# Shaping an antibody against a DUF2653 protein

The target is a DUF2653 family protein from Aneurinibacillus. Its site consists mainly of helical surfaces and a short loop, mixing charged, polar and aromatic side chains.

Target sequence: MKLYFSEQDIIDSCCVFAARQHGCHPEDMEVDLQFHPDQGVHANVRSRLEHAWFHEQDLVDSIAFYLVEYHCFISEHLKVDLTFSEPNGIGAEIIVA

Starting antibody Fv: VH: EVQLVQSGAEVKKPGASVKVSCKASGYTFTDYYIYWVRQAPGQGLEWIGEIDPENGNANFNEKFKSRATLTVDTSTSTAYLELSSLRSEDTAVYYCARLDGDGYWGQGTLVTVSS VL: DIQMTQSPSSLSASVGDRVTITCKASQNIYSLLAWFQQKPGKAPKGLIYSASNLLSGVPSRFSGSGSGTDFTLTISSLQPEDFATYYCQQHDSDSGTFGQGTKVEIK

Numbering is sequential along each chain. All structures and changes in binding here are computed, not measured.

At the start, the heavy chain meets the target's stretch from His22 to His25, the light chain covers target Phe17 and Phe65, and both reach target Arg20. Each candidate is compared with the parent, the best design so far.

## Candidate 1

Q: Is heavy-chain p.Asp31Ser/p.Glu54Lys/p.Asp100Gln predicted to bind worse than the parent?

A: No, better, and it becomes the parent. Ser31 keeps a backbone hydrogen bond to target His25 while removing a negative charge near target Asp28. Lys54 turns repulsion from target Glu27 into a salt bridge, though it gives up a hydrogen bond to His25. Gln100 rests against target His22, as aspartate does. Better charge matching probably helps, but no single swap can take the credit.

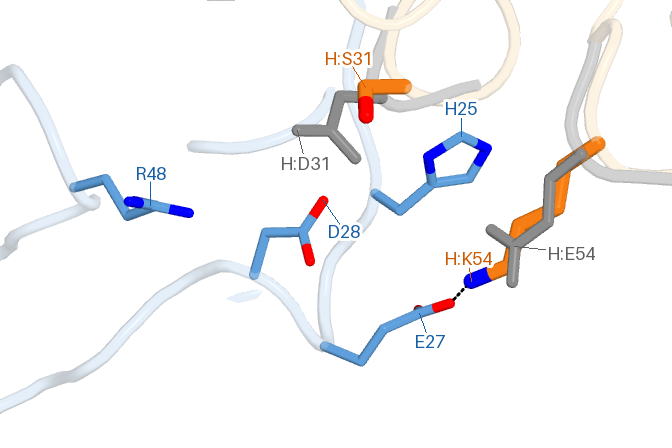
Heavy-chain p.Asp31Ser/p.Glu54Lys, old side chains gray and new ones orange, with target His25, Glu27 and Asp28 in blue. In every panel, a dashed line is a polar contact in that particular model; the discussion ignores those that don't recur across predictions.

## Candidate 2

Q: Is it correct that heavy-chain p.Gly101Ser outperforms the parent?

A: Incorrect; predicted binding is on par, and the parent stays. Glycine has no steady contact, whereas serine touches and hydrogen-bonds to target His22. An added bond need not bring a net gain.

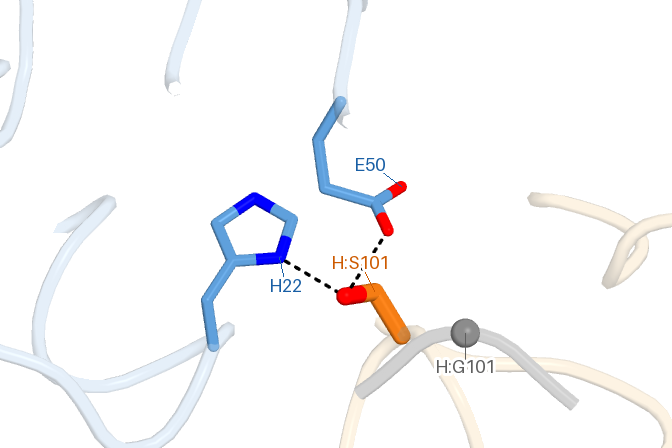
Heavy-chain p.Gly101Ser with target His22 and Glu50, the parent laid onto the new pose.

## Candidate 3

Q: Does light-chain p.His91Phe undermine what the parent does well?

A: No, it improves predicted binding and is carried forward. Phenylalanine keeps the backbone hydrogen bond to target Arg20 and adds packing against Arg20 and Gln21. The light-chain Ser95 backbone also gains a bond to Arg20. The nonpolar ring may seat this CDR-L3 loop better.

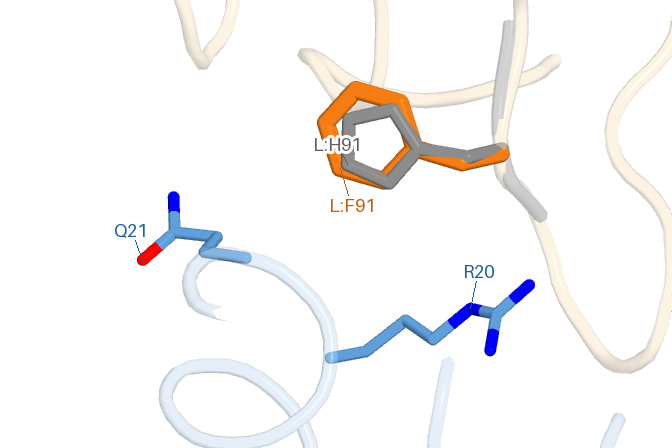
Light-chain p.His91Phe with target Arg20 and Gln21.

## Candidate 4

Q: Is predicted binding gained or reduced with light-chain p.Phe91Leu/p.Asp92Tyr/p.Asp94Ile?

A: Greatly reduced, so the parent stays. Tyr92 gains contacts with target Arg20, Phe65 and Glu69, and Ile94 removes an acid near Glu69. However, Leu91 only grazes Arg20 and Gln21, and heavy-chain Glu50 loses its salt bridge to Arg20. Disruption around that arginine may outweigh the additions.

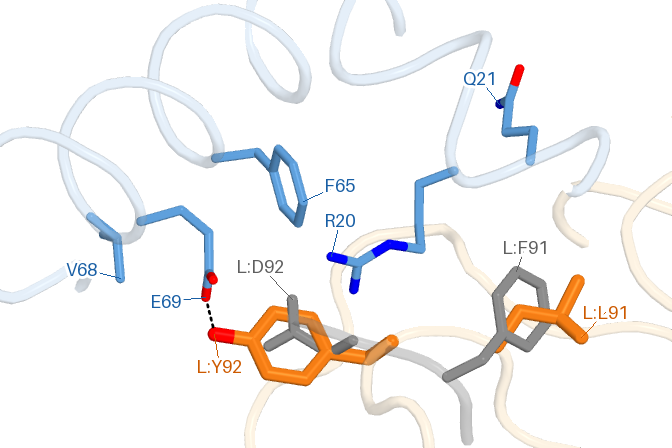
Light-chain p.Phe91Leu/p.Asp92Tyr with target Arg20, Gln21, Phe65 and Glu69.

## Candidate 5

Q: True or false: light-chain p.Ser31Asn costs some binding.

A: False; predicted binding is about the same, and the parent stays. Asparagine hydrogen-bonds to target Gln21, which serine only brushes. Light-chain Phe91 meanwhile loses its packing against target Arg20 and Gln21.

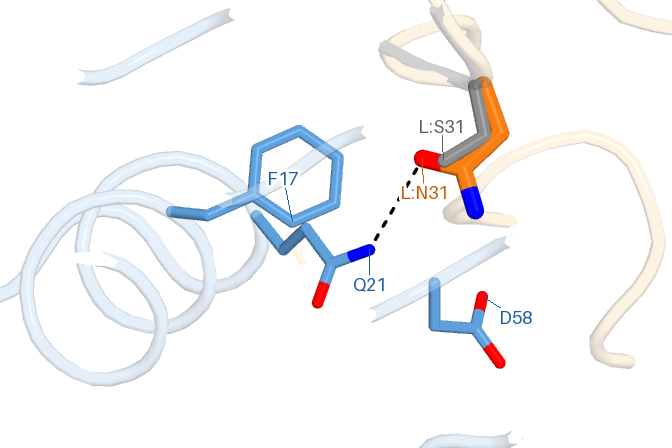
Light-chain p.Ser31Asn with target Phe17, Gln21 and Asp58.

## Candidate 6

Q: Is the target bound less tightly after heavy-chain p.Ser31Asp/p.Tyr32His with light-chain p.Asp94Ile?

A: Yes, far less tightly in the prediction, so the parent stays. The antibody adopts a different pose. The backbone bond from heavy-chain position 31 moves from target His25 to His22, His32 lacks tyrosine's contact with target Cys24, and light-chain Ile94 meets target Trp53. Which swap drives the shift is unclear.

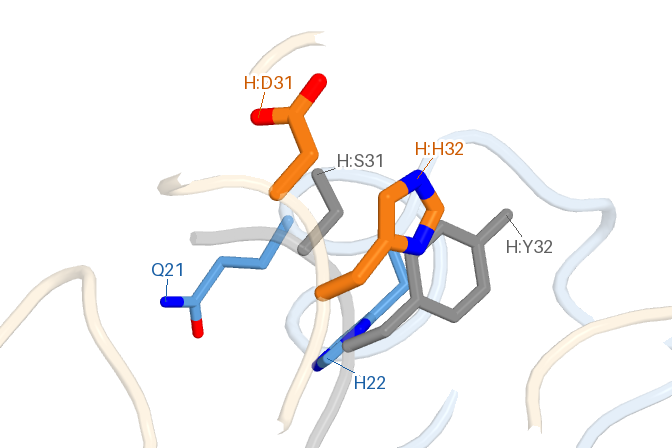
Heavy-chain p.Ser31Asp/p.Tyr32His with target Gln21 and His22, the parent laid onto the new pose.

## Candidate 7

Q: Is light-chain p.Phe91Trp predicted to bind worse than the parent?

A: Yes, worse, so Phe91 stays. Tryptophan keeps the backbone bond to target Arg20 but packs only against Gln21, and light-chain Ser95 loses its bond to Arg20. The larger ring may be too bulky for this loop arrangement.

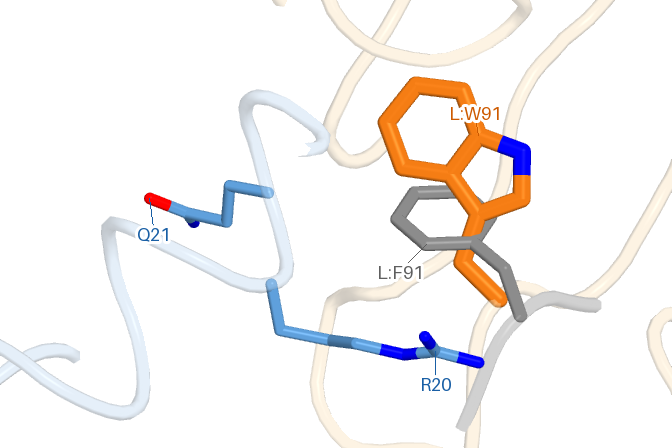
Light-chain p.Phe91Trp with target Arg20 and Gln21.

## Candidate 8

Q: Is it correct that heavy-chain p.Ser31Ala outperforms the parent?

A: Incorrect; modelled binding is on par, and serine stays. Both residues bond to target His25 through their backbone, which suggests the hydroxyl is dispensable.

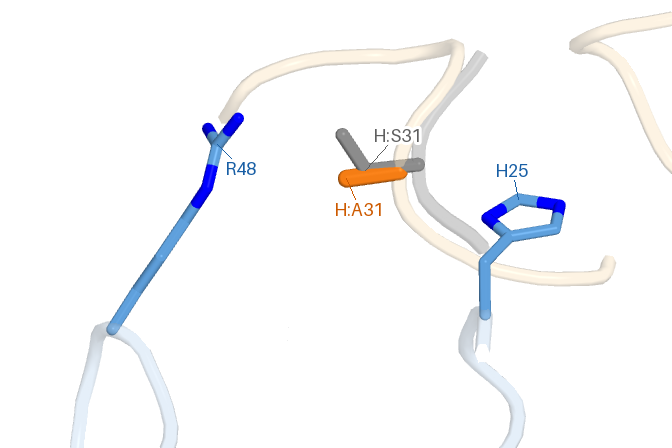
Heavy-chain p.Ser31Ala with target His25 and Arg48.

## Candidate 9

Q: Does light-chain p.Phe91Asn undermine what the parent does well?

A: Yes, predicted binding falls, and Phe91 stays. Asparagine adds a hydrogen bond to the target Arg20 backbone, but the ring's packing disappears. So do bonds from light-chain Ser93 and Ser95 to target Glu69 and Arg20, and from heavy-chain Ser31 to target His25. With histidine and tryptophan also trailing, a medium-sized nonpolar ring seems to fit best.

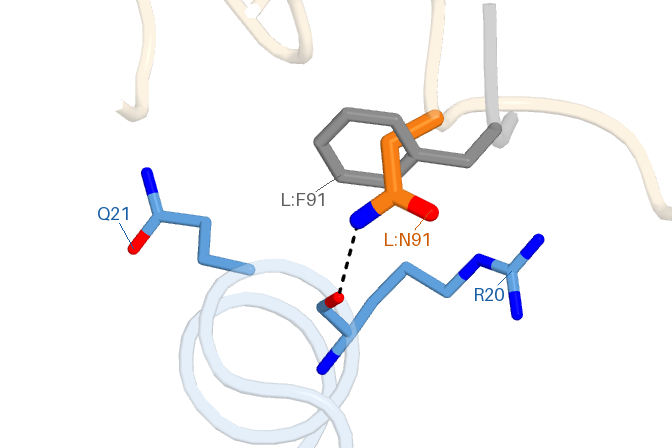
Light-chain p.Phe91Asn with target Arg20 and Gln21.

## Candidate 10

Q: Is predicted binding gained or reduced with heavy-chain p.Tyr35His?

A: Gained, and this becomes the parent. Neither residue steadily touches the target, so the effect is probably indirect. Heavy-chain Gln100 and Gly101 now hydrogen-bond to the backbones of target Arg20 and Gln21, respectively; perhaps the smaller histidine lets CDR-H3 settle. Light-chain Phe91 loses its packing, so that contact alone seems not to explain phenylalanine's value.

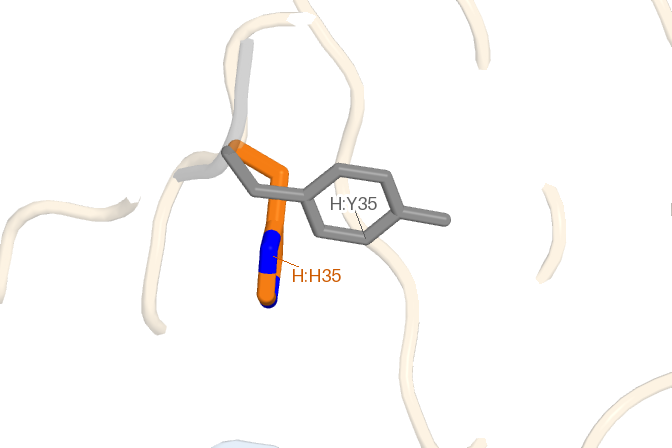
Heavy-chain p.Tyr35His, with no target residue close enough to draw.

## Candidate 11

Q: True or false: heavy-chain p.Gly101Asn with light-chain p.Tyr30Ile/p.Ser50Lys costs some binding.

A: True; the predicted loss is large, and the parent stays. Asn101 trades glycine's backbone bond with target Gln21 for bonds to target His22 and Glu50. Lys50 gains a salt bridge to target Asp58, but Ile30 lacks tyrosine's contact with target Phe17. Light-chain Leu32 and Phe91 also lose contacts with target Arg20. The new polar contacts apparently cannot compensate.

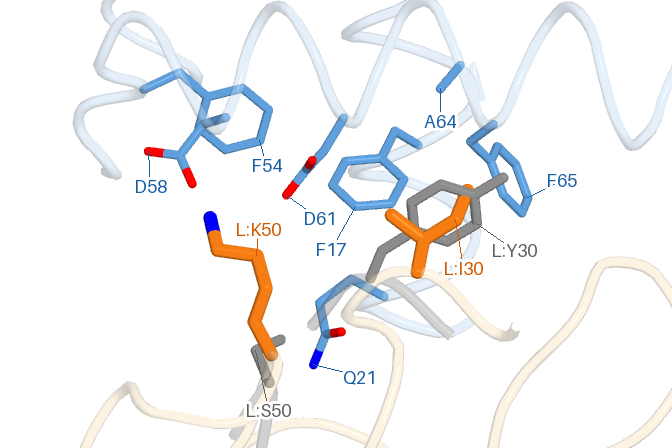
Light-chain p.Tyr30Ile/p.Ser50Lys with target Phe17, Gln21, Asp58 and Phe65.

## Candidate 12

Q: Is the target bound less tightly after light-chain p.Ser31Asn in the current parent?

A: No, about equally tightly in the prediction, and the swap is not kept. Asparagine again turns a glancing contact with target Gln21 into a hydrogen bond, possibly only repaying the cost of shedding water.

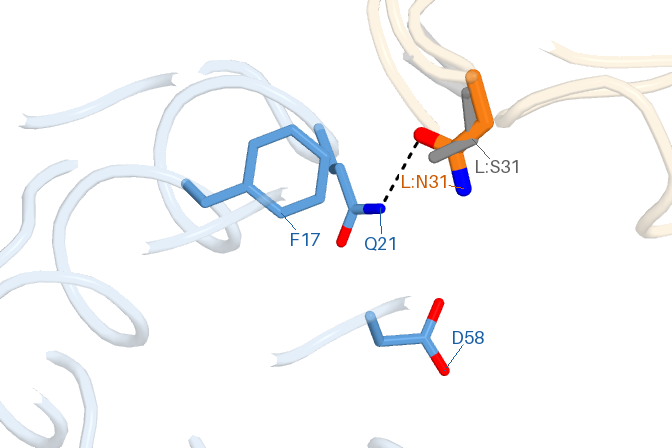
Light-chain p.Ser31Asn with target Phe17, Gln21 and Asp58.

## Candidate 13

Q: Is heavy-chain p.His35Tyr/p.Lys54Asp/p.Gln100Glu predicted to bind worse than the parent?

A: Yes, far worse, so the parent stays. No reliable pose emerges, leaving the new contacts unknown. Plausible causes include undoing the favorable His35 swap and putting an acid where Lys54 pairs with target Glu27. Glutamate also lacks the amide donor that Gln100 offers the target Arg20 backbone.

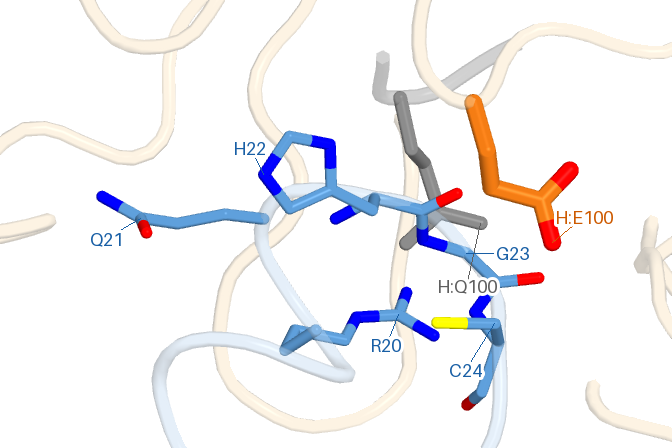
Heavy-chain p.Gln100Glu with target Arg20 through Cys24, the candidate laid onto the parent's pose.

## Candidate 14

Q: Is it correct that heavy-chain p.Tyr33Leu/p.Asp52Glu with light-chain p.Asp94Gly outperforms the parent?

A: Incorrect; it is predicted to underperform, and the parent stays. Leu33 and Glu52 preserve the contacts with target Gly23 and His25, while Gly94 removes an acid near target Glu69. A backbone bond to His25 shifts from heavy-chain Ser31 to Thr30. These contacts do not explain the loss.

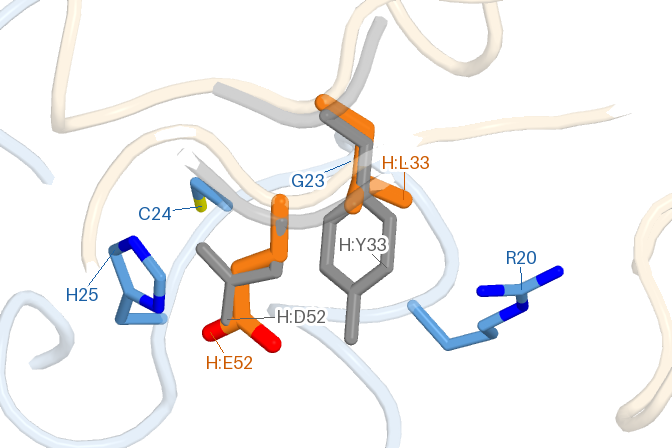
Heavy-chain p.Tyr33Leu/p.Asp52Glu with target Arg20, Gly23, Cys24 and His25.

## Candidate 15

Q: Does heavy-chain p.Gln100Ser undermine what the parent does well?

A: Yes, predicted binding falls, and Gln100 stays. Serine still touches target His22 but loses the Gly23 contact and the bond to the Arg20 backbone. Heavy-chain Gly101 also loses its bond to target Gln21. Serine is probably too short.

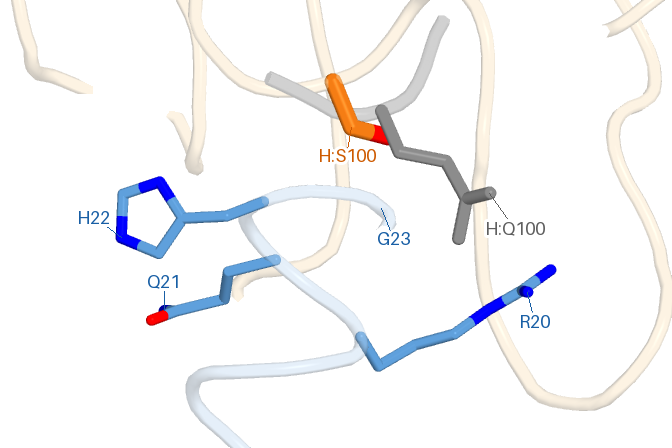
Heavy-chain p.Gln100Ser with target Arg20 through Gly23.

## What the target wants

The best design is candidate 10, predicted to bind far better than the start, with a confidently modelled interface. It carries heavy-chain p.Asp31Ser/p.Tyr35His/p.Glu54Lys/p.Asp100Gln and light-chain p.His91Phe.

Final sequence: VH: EVQLVQSGAEVKKPGASVKVSCKASGYTFTSYYIHWVRQAPGQGLEWIGEIDPKNGNANFNEKFKSRATLTVDTSTSTAYLELSSLRSEDTAVYYCARLQGDGYWGQGTLVTVSS VL: DIQMTQSPSSLSASVGDRVTITCKASQNIYSLLAWFQQKPGKAPKGLIYSASNLLSGVPSRFSGSGSGTDFTLTISSLQPEDFATYYCQQFDSDSGTFGQGTKVEIK

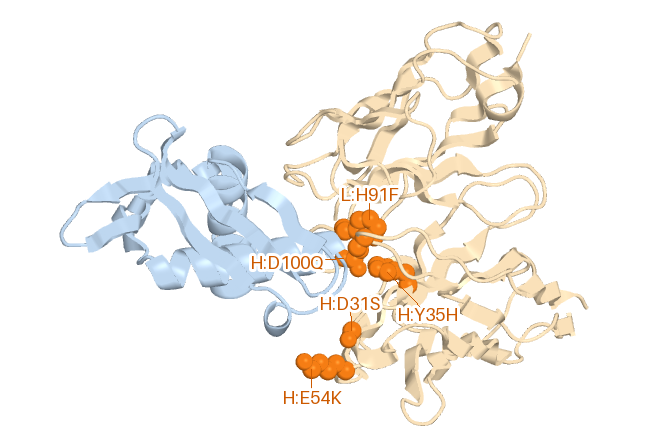
The final complex, target pale blue and binder pale orange, with side chains that differ from the start as orange spheres.

The predictions favor a binder that holds the target from Arg20 to His25, often through backbone hydrogen bonds. On the heavy chain, that means a small neutral residue at 31, histidine at 35, a positive charge at 54 facing target Glu27, and glutamine's long amide at 100 beside a small residue at 101. Heavy-chain Glu50 and Asp52 supply acids for target Arg20 and His25.

On the light chain, the predictions favor phenylalanine at 91 over polar or bulkier alternatives. The favored design also keeps light-chain Tyr30 and Leu32 against target Phe17 and Phe65, though neither is tested alone.

The predictions argue against acids at heavy-chain 31, 54 and 100, although that evidence comes from combined swaps. They also discourage adding side-chain hydrogen bonds at the expense of the network around target Arg20.